Biochemist: The target is a hydrophobin from Agaricomycetes fungi, with this sequence: MKYATAFLTLAAILAASVSSAPLKTRDVDPSLIPSLGFTAGKNPTGTGDCDGSVNGPNGQPIKIPCSCPPPQDQFNQAFNANINAGHAINNPGIAVSCTAGDTRACLNAATVTLQNLHGPGVGCPQAATTFGAQAAALG

The starting design is a 69-residue minibinder: GSEEEFLNSEEYDKKEKEVFKAYEEYLRKRSKKSKRKFRRKLRKLLKRLSPKHRKMYEFFFPGFPVLPQ

Predicted starting complex, target first:
């Protein structure tokens, strides 16, 4: 994961839009951005796995890579970029949206953002279980 | 019970990890083959679980039901 795609070059690809409008767009209302609710590196096993925020059926946290999730501010930037684009920038076939009053859409967009952070299906899919748990809590 | 023995086993840990790995592969490839592989691994895990425990996976794999219809 880190050896070929850890560059900051992702932002340059966004500049290829044919739109005459400035590349910079409005940030999503911060209150609409789902909170991750936890940080990386919890209770490392020593083999690269750490605790996620959601327990599985055995009552233990679902294991996730210790590099996941990203910090909340980094997640927020990726989420904003995807919402402004209307799709996952790193998996453009997957549409996303997030508007006030549509919490399920925002949680779905957050899930898609985590699942495609670094390329199609390359990211933190096990950490996106936090958003699955939040969706379950909505009823 | 036998579900409790499964949940406390290395086999359960391995199967759960394989399900998430197959899901990531499906997200990456989006092919019929990767979708079928993921569904197969998900079903093998879920059939070892009671409906109560299956429900805990309900929202982790959008578009893939975890309970019988």

How does it sit?

Structural biologist: The structures and the changes in binding described here are all computed, not measured. The binder's Leu7, Tyr12, His53, Met56 and Tyr57 gather around the target's Gly56–Asn58 loop. Along binder helix 2, Lys17 forms a salt bridge with target Asp49, Phe20 lies against Ile62, Gln126 and Thr129, Glu24 meets Pro125, and Leu27 meets Gln115 and Gly121. The binder's Phe59 and Phe60 rest near target Gly132. Each step is compared with the reference, the best design so far.

Biochemist: What does Y23V do, in helix 2?

Structural biologist: Predicted affinity falls. Tyr23 only grazes the target's Gln115, yet with valine the binder cannot be placed reliably. The ring may support the local structure, and valine is also a poorer helix former.

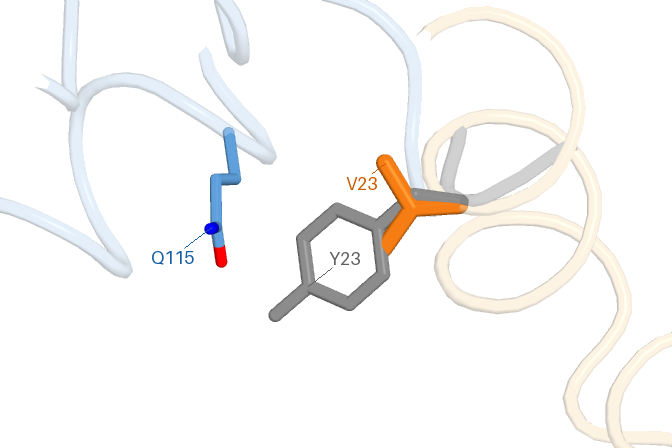
Y23V overlaid on the earlier pose near target Gln115, with the old side chain gray, the new one orange and target residues blue. Dashes in these pictures mark polar contacts in a single prediction; the text goes by what most predictions agree on, which may be fewer bonds.

Biochemist: And R30L, in the loop after that helix?

Structural biologist: Predicted affinity is far lower, and the binding position becomes uncertain. Arg30 merely brushes the target's Asn91 and Ile94, too little to explain the loss.

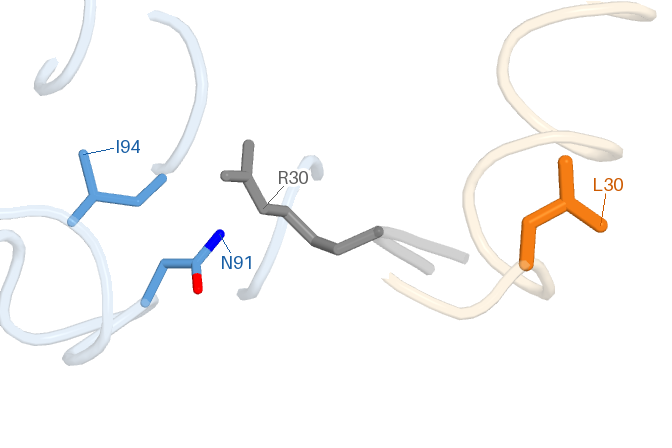
R30L overlaid on the earlier pose near target Asn91 and Ile94.

Biochemist: What about R28V, back in helix 2?

Structural biologist: Predicted affinity falls, again with no dependable pose. Arg28 only skims the target's Pro120 and Gly121, so the cost may come from putting a beta-branched residue in a helix.

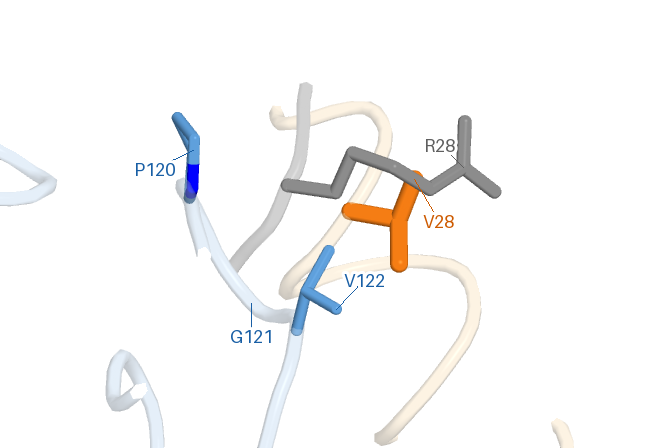
R28V near target Pro120, Gly121 and Val122.

Biochemist: Does F20Y make a difference?

Structural biologist: Predicted affinity stays about the same. Tyrosine lies against the target's Ile62, Gln126 and Thr129 just as phenylalanine does, so the hydroxyl seems tolerated without adding anything. The reference keeps Phe20.

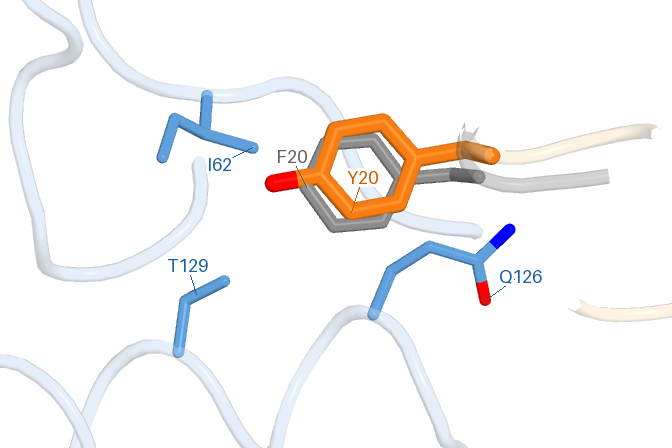
F20Y beside target Ile62, Gln126 and Thr129.

Biochemist: How does H53W fare, in helix 4?

Structural biologist: It leaves predicted affinity essentially level. Histidine touches the target's Pro57, and the larger tryptophan also reaches Gly56. The binder's Tyr12 and Leu49 gain contact with Pro57, but Met56 loses it and Phe20 leaves Ile62. These shifts may cancel, and His53 stays.

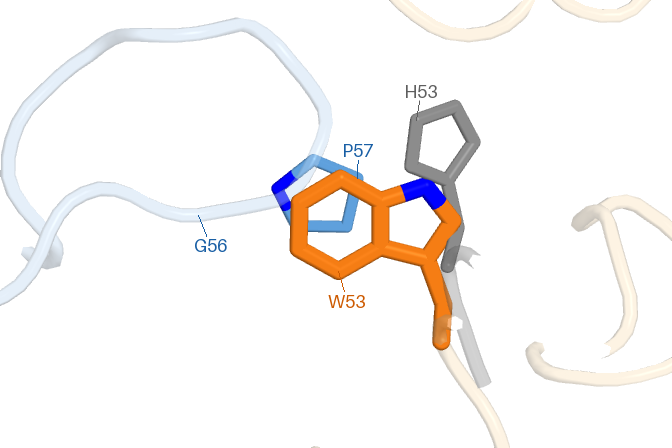
H53W near target Gly56 and Pro57, with the old binder overlaid on the new pose.

Biochemist: What comes of F60Y, in the loop after helix 4?

Structural biologist: Predicted affinity rises. Tyrosine keeps phenylalanine's contacts with the target's Ile62, Thr129 and Gly132 and extends to Val54. A ring with a polar tip plausibly suits this mix of nonpolar and polar surface. This becomes the reference.

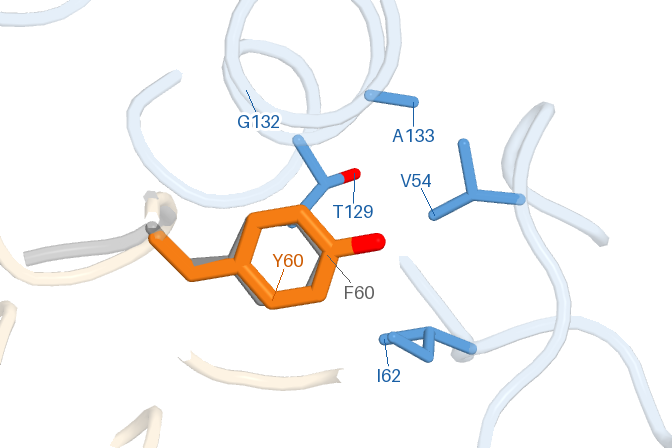
F60Y among target Val54, Ile62, Thr129, Gly132 and Ala133.

Biochemist: On that background, what does Y23F do?

Structural biologist: Predicted affinity hardly moves. In this reference, Tyr23 hydrogen-bonds to the target's Gln115, which phenylalanine only brushes. Meanwhile the binder's Tyr60 trades its contact with target Gly132 for a hydrogen bond to the Asn55 backbone. Given the valine result, the ring seems to matter more than the hydroxyl. Tyr23 stays.

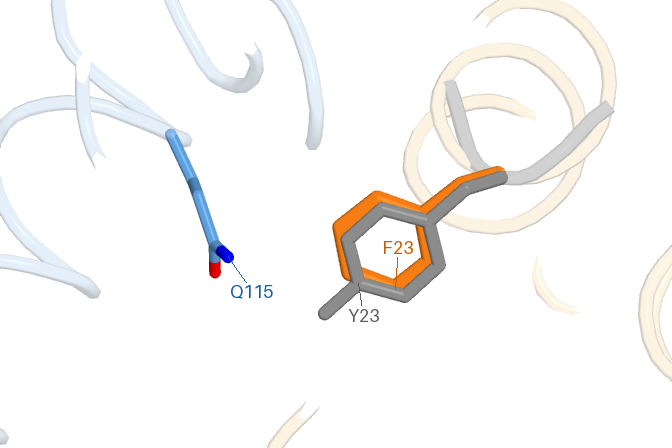
Y23F beside target Gln115.

Biochemist: And the same swap earlier in helix 2, Y12F?

Structural biologist: Here predicted affinity is higher. Tyrosine lies against the target's Asn58, while phenylalanine meets both Asn58 and Pro57. Without its hydroxyl, the ring may settle more easily against the nonpolar proline. Phe12 joins Tyr60 in the reference.

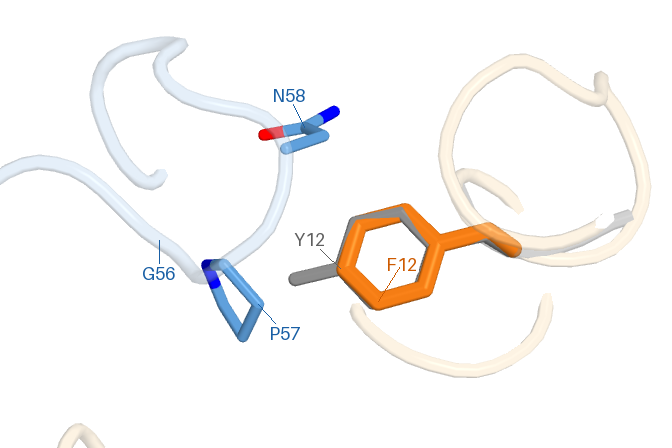
Y12F beside target Gly56, Pro57 and Asn58.

Biochemist: What happens with F20G?

Structural biologist: Predicted affinity falls steeply, and no trustworthy pose emerges. Glycine removes the ring covering the target's Ile62 and Thr129 and may loosen helix 2. Since tyrosine is tolerated, the aromatic bulk probably matters.

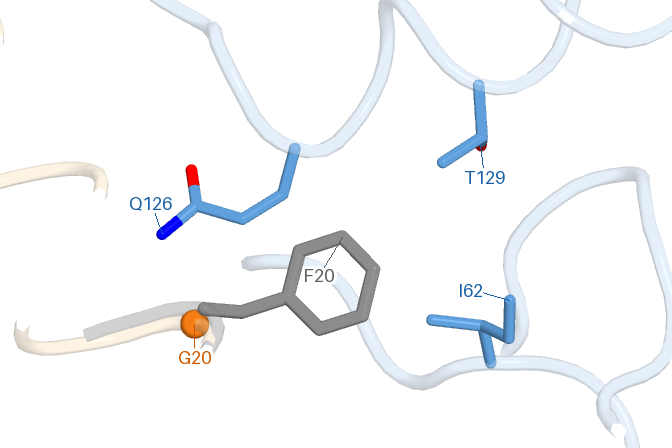
F20G overlaid on the earlier pose near target Ile62, Gln126 and Thr129.

Biochemist: How about K17R, also in helix 2?

Structural biologist: Predicted affinity rises sharply. Arginine keeps lysine's salt bridge to the target's Asp49 and also lies snugly against that residue, while the binder's Glu16 gains contact with target Ile62. The broad, flat guanidinium group probably engages the carboxylate more fully. Arg17 enters the reference.

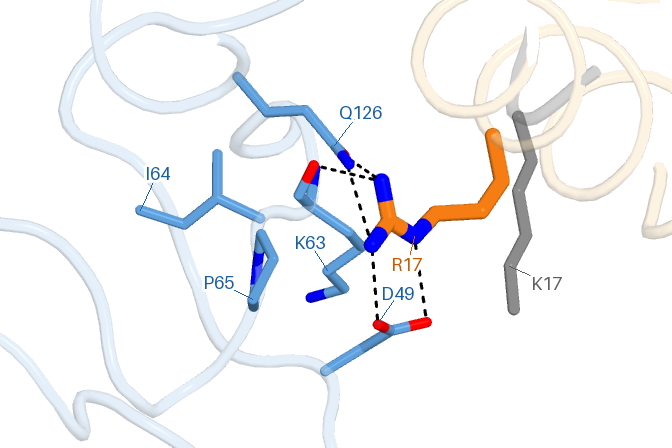
K17R near target Asp49, Lys63 and Gln126.

Biochemist: What is the effect of E24Q, further along the helix?

Structural biologist: Predicted affinity is much lower. Like glutamate, glutamine touches the target's Pro125 and hydrogen-bonds to Gln126, though the binder's Arg28 loses target Val122. The contacts explain little here. The negative charge may strengthen the hydrogen bond or help position Arg28.

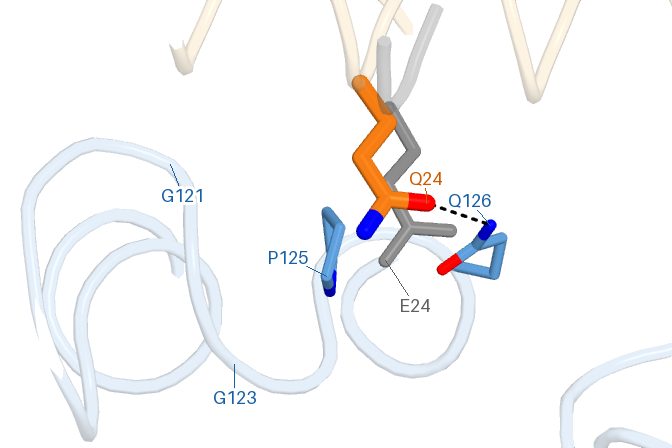
E24Q near target Pro125 and Gln126.

Biochemist: And R17E?

Structural biologist: There is a large fall in predicted affinity. The salt bridge to the target's Asp49 disappears, and glutamate finds no lasting partner, probably because the two acids repel. The binder's Glu16, Glu24 and Arg28 also lose their respective contacts with target Ile62, Gln126 and Val122.

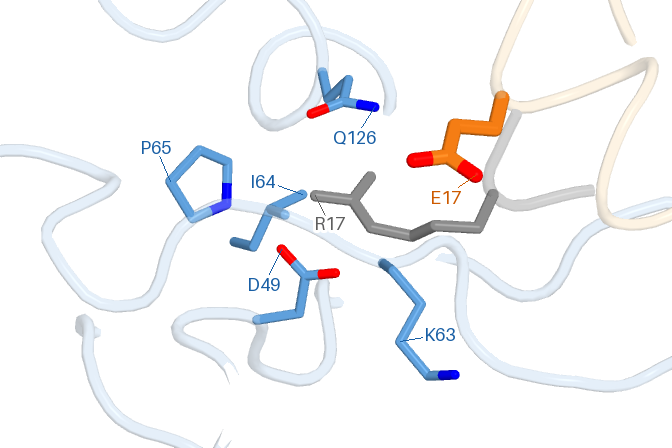
R17E near target Asp49, Lys63 and Gln126.

Biochemist: What does F12V give?

Structural biologist: Much lower predicted affinity, with the binder's placement in doubt. Valine is probably too short to cover the target's Pro57 and Asn58 as phenylalanine does, so being nonpolar does not seem enough.

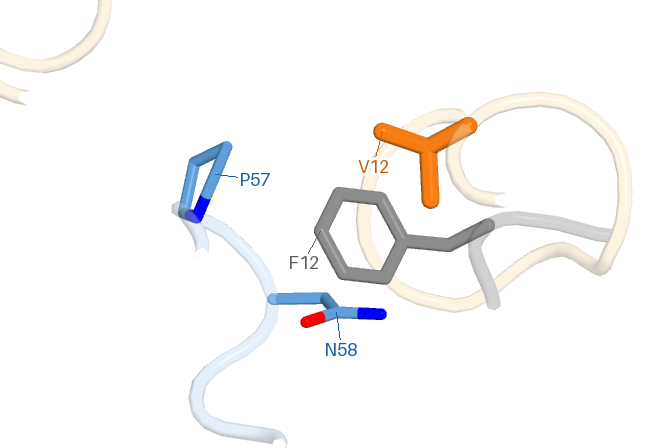
F12V beside target Pro57 and Asn58.

Biochemist: In helix 1, what about L7Y?

Structural biologist: Predicted affinity falls a long way. Leucine nestles against the target's Pro57 and Asn58, whereas tyrosine yields no reliable pose. Either its bulk or its hydroxyl could be responsible.

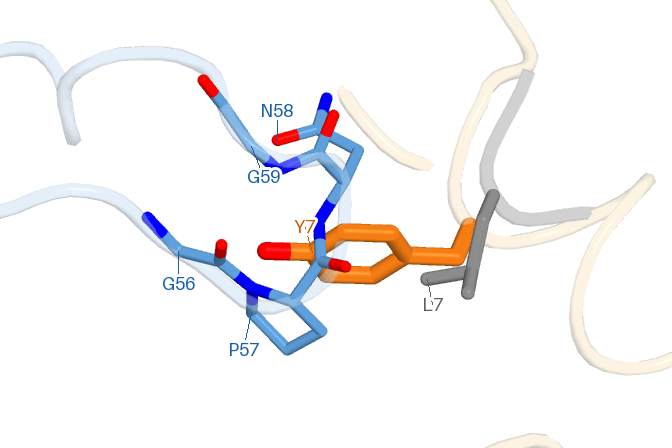
L7Y overlaid on the earlier pose near target Pro57 and Asn58.

Biochemist: And L7F?

Structural biologist: Predicted affinity is again far lower, and the pose is uncertain. Phenylalanine has no hydroxyl, so the likelier problem with both changes is a rigid ring that fits poorly in leucine's space beside target Pro57 and Asn58.

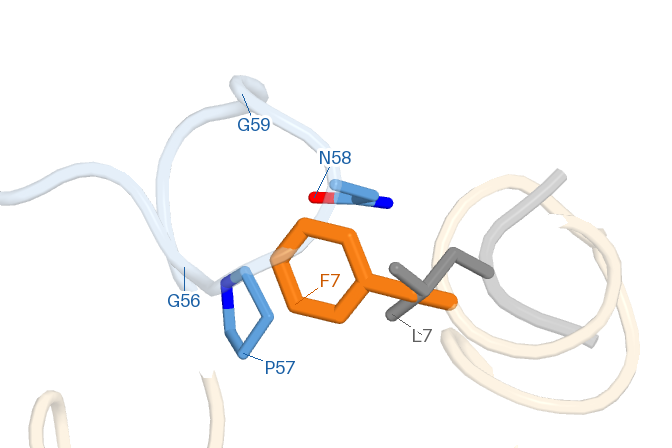
L7F overlaid on the earlier pose near target Pro57 and Asn58.

Biochemist: How does E16S turn out, in helix 2?

Structural biologist: Predicted affinity falls heavily. Glutamate rests against the target's Ile62, while serine makes no consistent contact. The binder's Tyr60 picks up Ile62, but its Asp13 loses a hydrogen bond to target Asn58. Glutamate's length and helix-forming tendency may both count.

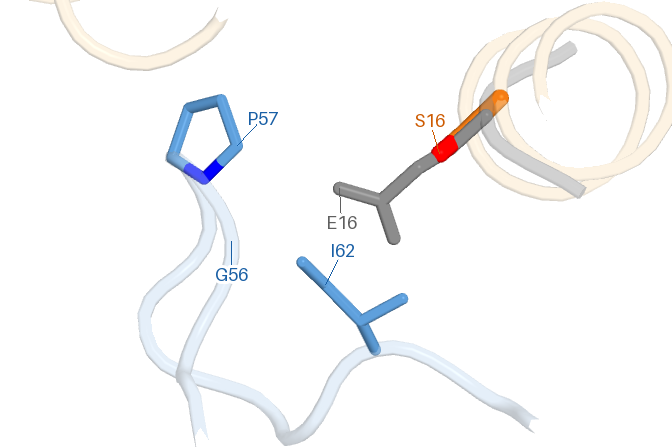
E16S near target Gly56, Pro57 and Ile62.

Biochemist: What follows from M56R, in helix 4?

Structural biologist: Predicted affinity is markedly lower. Methionine lies over the target's Gly56 and Pro57. Arginine keeps Pro57 and hydrogen-bonds to the backbone of Asn55 and Gly56, while the binder's Tyr60 replaces Glu16 against target Ile62. The new bonds may not repay the cost of drawing a charged group out of water.

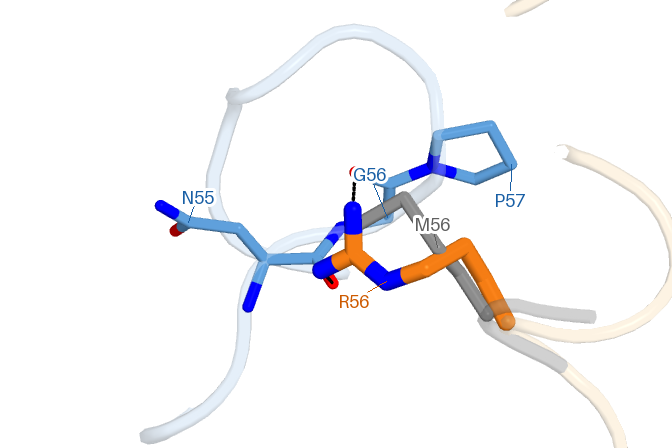
M56R beside target Asn55, Gly56 and Pro57.

Biochemist: And R17D?

Structural biologist: Predicted affinity falls sharply. Aspartate replaces the salt bridge with a negative charge close to the target's Asp49. The binder's Lys21 pairs with Asp49 instead, but Glu16 loses target Ile62 and Met56 loses Gly56. As with glutamate, repulsion is the likely cause.

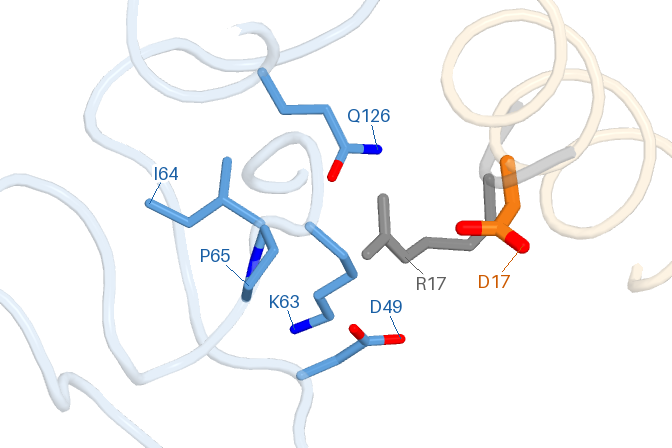
R17D near target Asp49, Lys63 and Gln126.

Biochemist: Which design comes out best overall?

Structural biologist: The one carrying F60Y, Y12F and K17R. Its predicted affinity is far higher than the starting design's, and its interface is modelled with confidence. Its sequence is: GSEEEFLNSEEFDKKEREVFKAYEEYLRKRSKKSKRKFRRKLRKLLKRLSPKHRKMYEFYFPGFPVLPQ

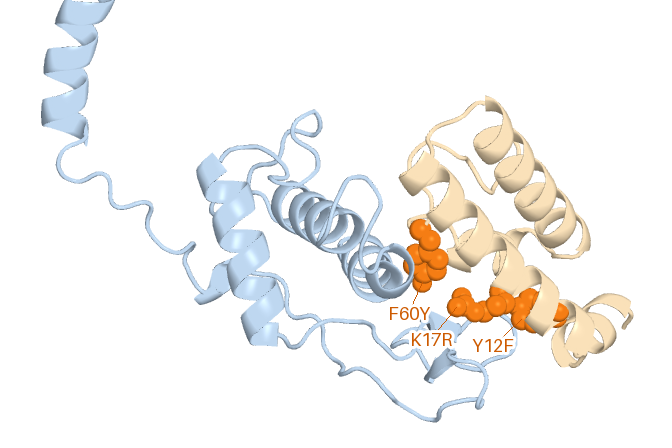
The final complex, with the target pale blue, the binder pale orange and side chains that differ from the start as orange spheres.

Biochemist: So what does this target want from a binder?

Structural biologist: The predictions favor a positive charge facing its Asp49, with arginine at binder position 17 ahead of lysine. Around its Gly56–Asn58 loop, they favor fitted nonpolar side chains: the binder's Leu7, Phe12 and Met56. Its Ile62, Gln126 and Thr129 suit an aromatic ring at binder position 20, either phenylalanine or tyrosine, and its Thr129 and Gly132 suit tyrosine at 60. Glutamate is preferred at binder position 16, against target Ile62, and at 24, against target Pro125 and Gln126.

In the binder, the predictions argue against acids at 17, rings at 7, arginine at 56, glutamine at 24 and small side chains at 12, 16 or 20. They also favor keeping a ring at 23 and the arginines at 28 and 30, even though these residues touch the target only lightly in the starting design.